Nanobody variants against a FeoA family protein

An isoleucine at the surface of a strand marks the site considered here, on a FeoA family protein from Candidatus Colimorpha enterica (the sequence may be one domain of it). The binder is a 121-residue nanobody. No design was made or assayed, and all structures and binding outcomes are computed.

Target sequence: MTRKMSELKPGQSGRVTELHNTGDIRRRLLDLGFTPGSVVRCIGKSPLGDPTAFSVKGTVIAVRRADSEKITVAAEERKDNYR

Starting nanobody: QVQLQESGGGLVQPGGSLRLSCAASGRISSDAMTSWFRQAPGKEREFVAVAFRLDGDKFYADSVQGRFTVSRDDAKNTVYLQMNSLKPEDTAVYYCAIIDFDGRQGAIAYWGQGTQVTVSS

Backbone model:
Amino acid sequence: MTRKMSELKPGQSGRVTELHNTGDIRRRLLDLGFTPGSVVRCIGKSPLGDPTAFSVKGTVIAVRRADSEKITVAAEERKDNYR
Amino acid sequence: QVQLQESGGGLVQPGGSLRLSCAASGRISSDAMTSWFRQAPGKEREFVAVAFRLDGDKFYADSVQGRFTVSRDDAKNTVYLQMNSLKPEDTAVYYCAIIDFDGRQGAIAYWGQGTQVTVSS
């Protein structure tokens, strides 16, 4: 089951499947590690509600909803990280 | 802008405990989050724990849930990671990070230098 990266709540993880972002923001997101197959974890959001912090490839990146909603992830619906 | 100093690492036997400290110098905003990451030899750096400064909400990686606890001393501007029931798999350099939102998109963490934790018999 896939969903938008913007739908991950704090503590939830997903594996990136597609990026529908275009232009410079797409290139920057790919360079930062939001590539198909990468696991991302939502860490928390700004007190103002946007942007949201995600952990990816050992770094922490703030991404605005306008951009994170264009990234799809295969959400992990259970705590099943030992398999 | 902010300097972070981890301490408390060392060599410990399996089943043992350590407490890591992350002392921050400089001003940390009230909405900043404090996080712990670790990097084992040959692996990517991985998330361990995060705490919000305001409300004390905490999240832990599944691999450490129930064994590690984050706490803080606001008067000393210091965050702690209590690590219990340590396993050889916990061997890593542990990093403290401050995650400070300033309205910008991109890399937003300030990192410490890391402290080595080695769990071996």

Numbering runs sequentially along each chain and follows no antibody scheme. That isoleucine, target Ile43, lies against binder Phe47 and Val50, while target Val60 meets binder Phe37 and Ile99. CDR3 runs alongside the target from Val60 to Arg64. Mutations are all in the binder, and each variant is compared with the baseline, the best design so far.

For R104A in CDR3, the model expects binding to fall. The arginine only grazes target Pro51, Ala62 and Arg64, and the alanine variant cannot be placed reliably. Such light contacts do not explain the loss, and the baseline stays.

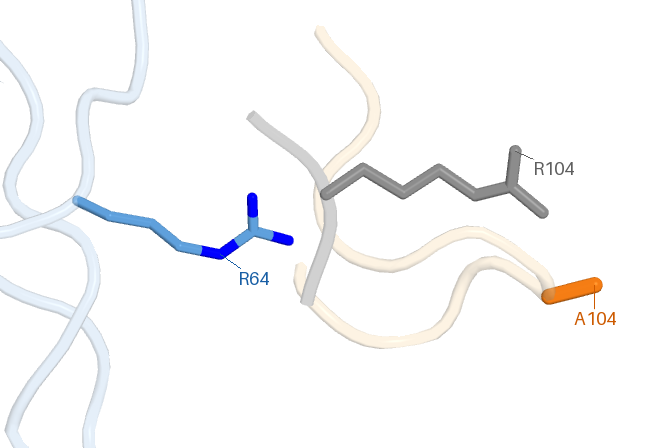
R104A near target Arg64, with the variant overlaid on the earlier pose, the old side chain gray, the new one orange and target residues blue. Each close-up shows one of several predicted models, with close polar atoms joined by dashes; the discussion ignores those that don't recur across predictions.

Consider M33F with Q105N: predicted affinity is lowered. In CDR1, Met33 rests on target Gly44. In CDR3, Gln105 lies against target Val63 and Arg64 and hydrogen bonds to Asp67 and the Arg64 backbone. A rigid ring may fit poorly, or the shorter amide may fall short, but the variant has no dependable pose and neither mutation is isolated.

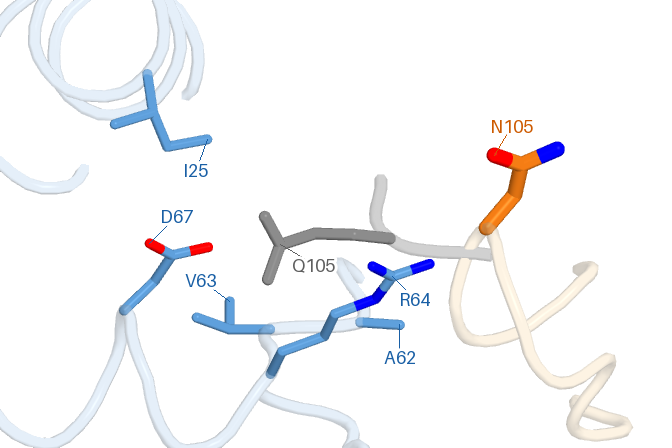
Q105N beside target Val63, Arg64 and Asp67.

R104H with A107G probably costs affinity. Both original CDR3 residues are peripheral, with Ala107 just brushing target Val60 and Ile61. Glycine could loosen the loop, though the variant's placement is too uncertain to tell.

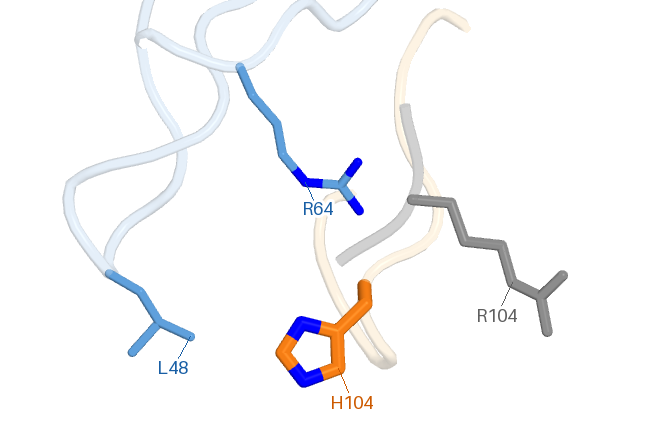
R104H near target Leu48 and Arg64, overlaid on the earlier pose.

The sequence containing Q105D is predicted to bind more loosely. Aspartate lacks the amide with which glutamine can donate hydrogen bonds, and it would bring negative charge toward target Asp67. Either may contribute, but no clear binding mode emerges.

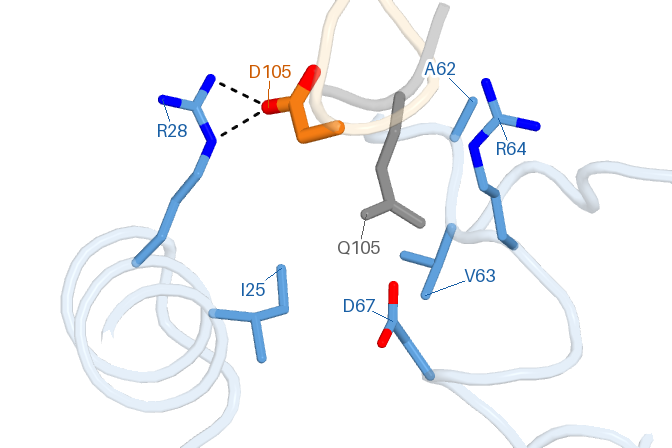
Q105D among target Arg28, Val63, Arg64 and Asp67.

G106S seems to hurt predicted binding. Gly106 in CDR3 forms a backbone-to-backbone hydrogen bond with target Ala62. The variant's position is unresolved, and even a small side chain may disturb so close an approach.

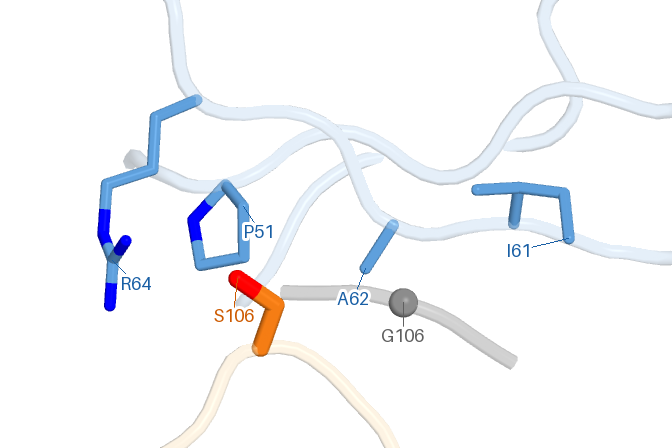
G106S near target Ile61, Ala62 and Arg64, overlaid on the earlier pose.

With I108F, binding is expected to fall. Ile108 in CDR3 pairs its backbone with target Val60 and sets its side chain against Ala62. Phenylalanine is also hydrophobic but may be too bulky here, and the model finds no firm arrangement for it.

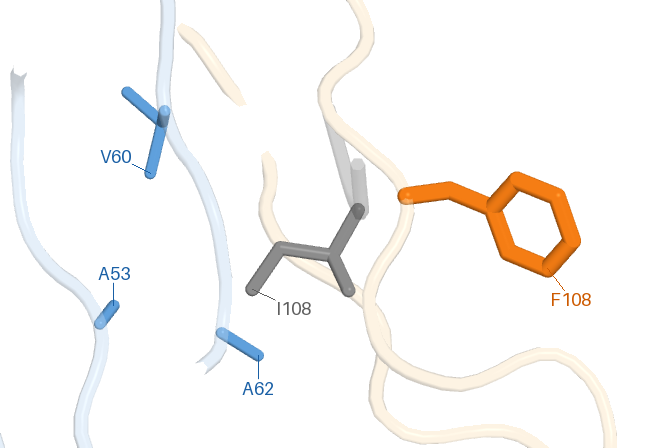
I108F beside target Ala53, Val60 and Ala62.

Relative to the baseline, G103R lowers computed affinity. The backbone of Gly103 in CDR3 hydrogen bonds to target Arg64. Arginine restricts the conformations open to glycine, which might explain why the variant does not settle on the target.

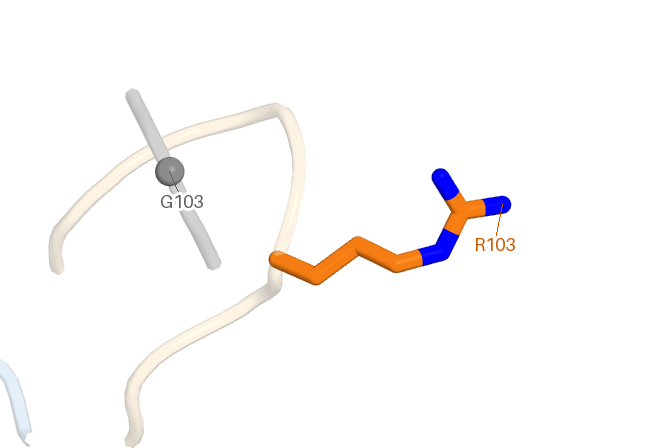
G103R overlaid on the earlier pose, with no target residue close enough to draw.

The likely result of G103H with G106S is a loss in predicted affinity. Both glycines make backbone hydrogen bonds, to target Arg64 and Ala62 respectively, and the new pose is uncertain. Since G106S is unfavorable alone, little can be said about the histidine.

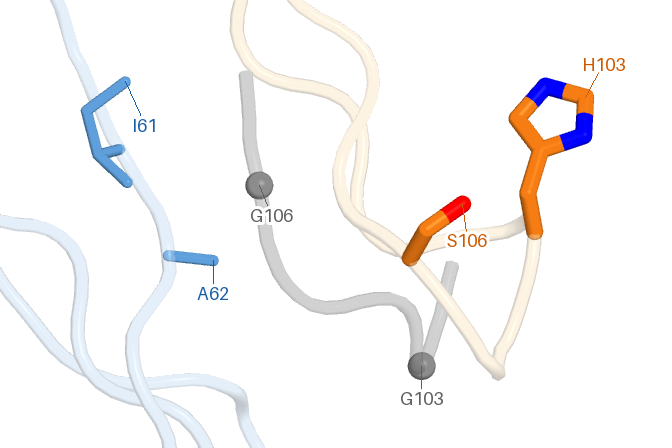
G103H and G106S with target Ile61 and Ala62, overlaid on the earlier pose.

The F101T variant is modelled as binding less tightly. Phe101 in CDR3 spreads its ring across target Lys45, Ser46, Pro51 and Ala53. Threonine presumably covers too little of this surface, and no trustworthy pose results.

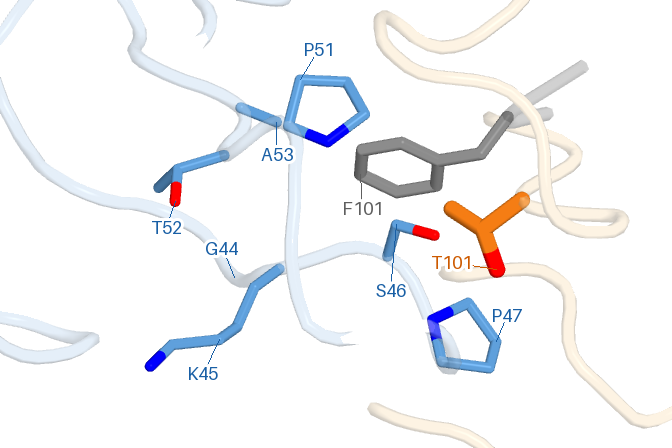
F101T against target Lys45, Ser46, Pro51 and Ala53, overlaid on the earlier pose.

R104T with A107V appears to weaken modelled binding. Two branched side chains replace residues that only skim the target between Val60 and Arg64, with Arg104 also near Pro51. The variant cannot be positioned with confidence, and the cause is unclear.

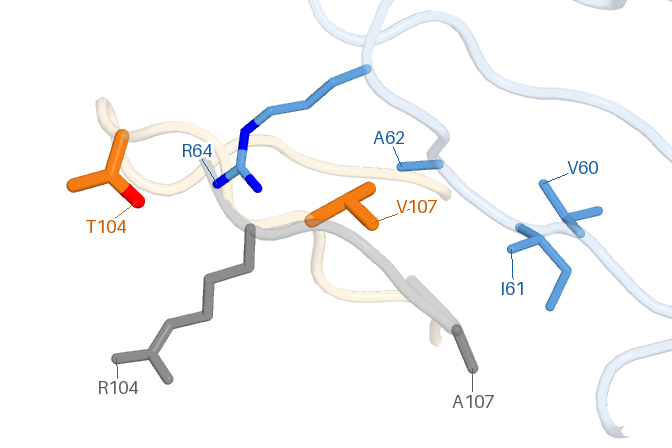
R104T and A107V near target Val60, Ala62 and Arg64, overlaid on the earlier pose.

For G103S with Q105F, the model expects weaker binding. The pair removes a flexible glycine and the amide that reaches target Asp67 and the Arg64 backbone. With no reliable complex, the two effects cannot be separated.

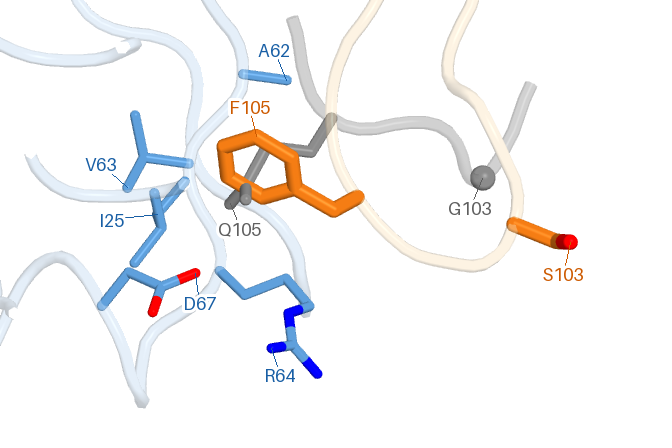
G103S and Q105F with target Val63, Arg64 and Asp67.

Consider F59S in CDR2, which lowers predicted affinity. Phe59 covers target Pro10 and Gly11, and aromatic rings sit well against proline and exposed backbone. Serine probably leaves that patch bare, although its pose is undetermined.

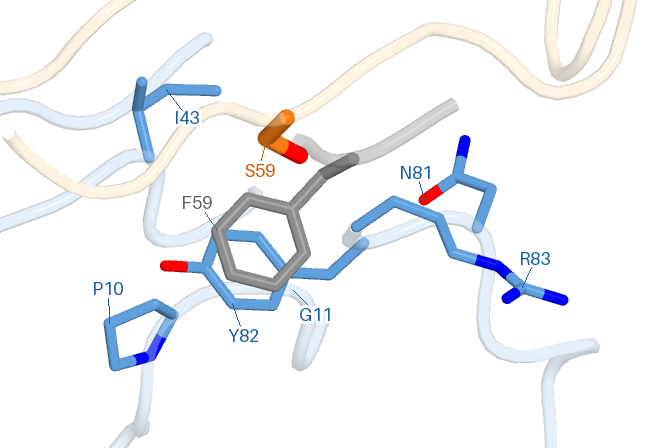
F59S near target Pro10, Gly11 and Ile43.

F101R probably reduces affinity in the model. Arginine puts a flexible, charged chain where the ring lies beside target Lys45 and Pro51, and no settled pose is found. Together with F101T, this suggests a need for a broad nonpolar face.

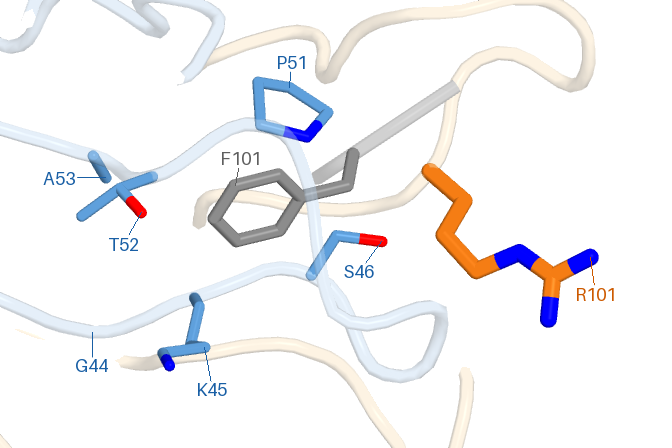
F101R beside target Lys45, Ser46, Pro51 and Ala53, overlaid on the earlier pose.

The sequence containing F52Q is predicted to bind far more tightly, and becomes the baseline. In CDR2, Phe52 leans on target Gly44, whereas Gln52 hydrogen bonds to the backbone of Ile43. The amide plausibly satisfies a backbone group that a ring can only cover. CDR3 also adjusts, as Phe101 gains contact with target Pro47. Gly103 loses its bond to target Arg64, and Gln105 loses both its bond to that residue's backbone and its contact with Val63, so these interactions are apparently dispensable here.

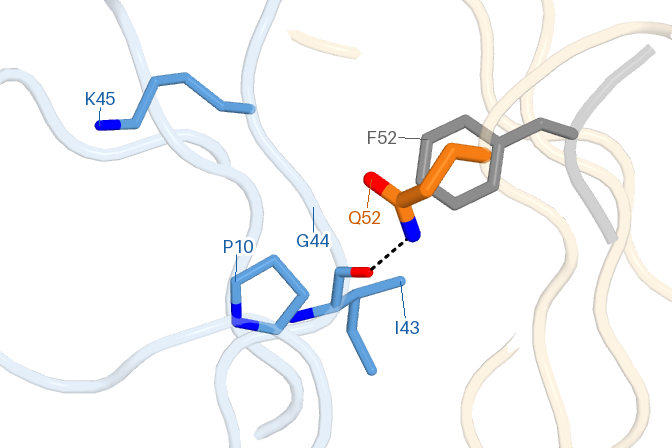
F52Q beside target Ile43, Gly44 and Lys45.

R104A with A109T seems to help predicted binding, and both CDR3 mutations are carried forward. Arg104 has no lasting target contact in this baseline, and Ala104 lightly touches target Arg64. Thr109 grazes target Val60 much as alanine does. These contacts do not account for the gain. R104A alone is unfavorable in the starting design, so the difference may lie in the Gln52 background, in A109T or in both.

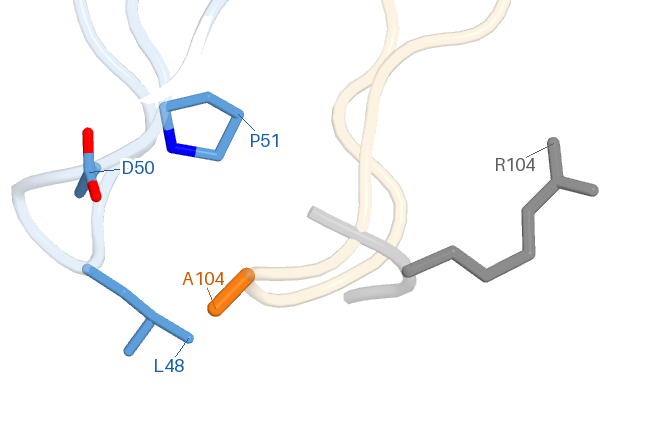
R104A near target Leu48, Asp50 and Pro51, with the old binder overlaid on the new pose.

For L54G in CDR2, the model expects binding to hold about level. Neither leucine nor glycine engages the target consistently. Elsewhere, binder Arg53 gains contact with target Pro47 while binder Glu44 leaves target Lys57. The baseline keeps Leu54.

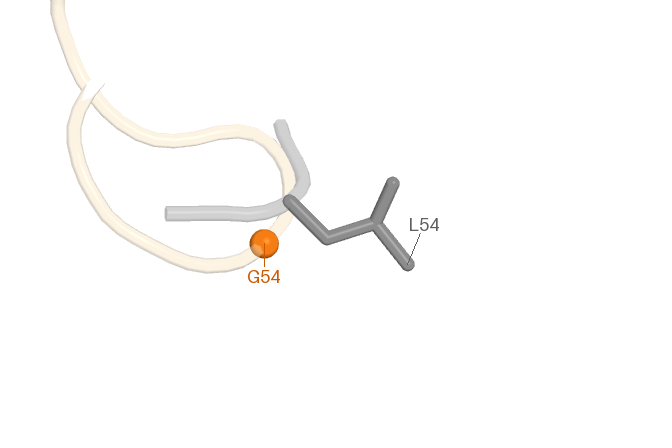
L54G, with no target residue close enough to draw.

Consider M33L in CDR1: predicted affinity is raised, and the mutation is kept. Methionine in this baseline lies against target Ile43 and Gly44, and leucine meets the same residues. The gain may come from a less flexible aliphatic side chain fitting the same surface more snugly.

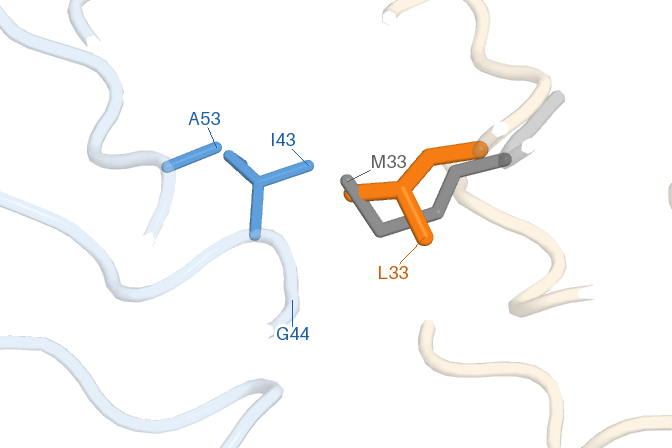
M33L beside target Ile43, Gly44 and Ala53.

The best design overall carries M33L, F52Q, R104A and A109T. It is predicted to bind far better than the start, with a confidently modelled interface.

Final nanobody: QVQLQESGGGLVQPGGSLRLSCAASGRISSDALTSWFRQAPGKEREFVAVAQRLDGDKFYADSVQGRFTVSRDDAKNTVYLQMNSLKPEDTAVYYCAIIDFDGAQGAITYWGQGTQVTVSS

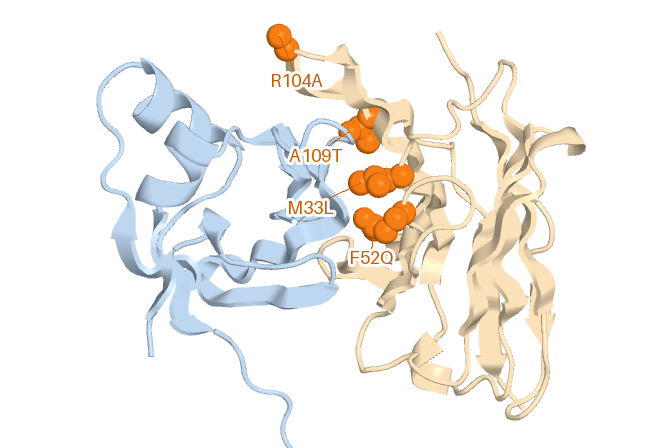
The final complex, with the target pale blue, the binder pale orange and side chains that differ from the start shown as orange spheres.

The predictions favor a binder that surrounds target Ile43 with nonpolar side chains and offers its backbone a polar partner. Binder Leu33, Phe47 and Val50 provide the cover, and Gln52 provides the hydrogen bond. A second hydrophobic patch, at target Val60, is met by binder Phe37, Ile99 and Trp111. Aromatic rings are favored at binder position 59, over target Pro10 and Gly11, and at position 101, over the stretch from Lys45 to Ala53. At the margins of the final model, binder Asp31 meets target Pro47, Glu44 meets target Lys57, Arg45 bonds to the target Gly58 backbone, and the Ala104 backbone bonds to target Arg64.

The predictions disfavor phenylalanine at binder position 52 and the polar replacements tried at 59 and 101. They also favor retaining Gly103, Gln105, Gly106 and Ile108, with less certainty, because these were varied only in the starting design and are not among the main contacts of the final one. Alanine at 104 is supported only in the company of Gln52 and Thr109.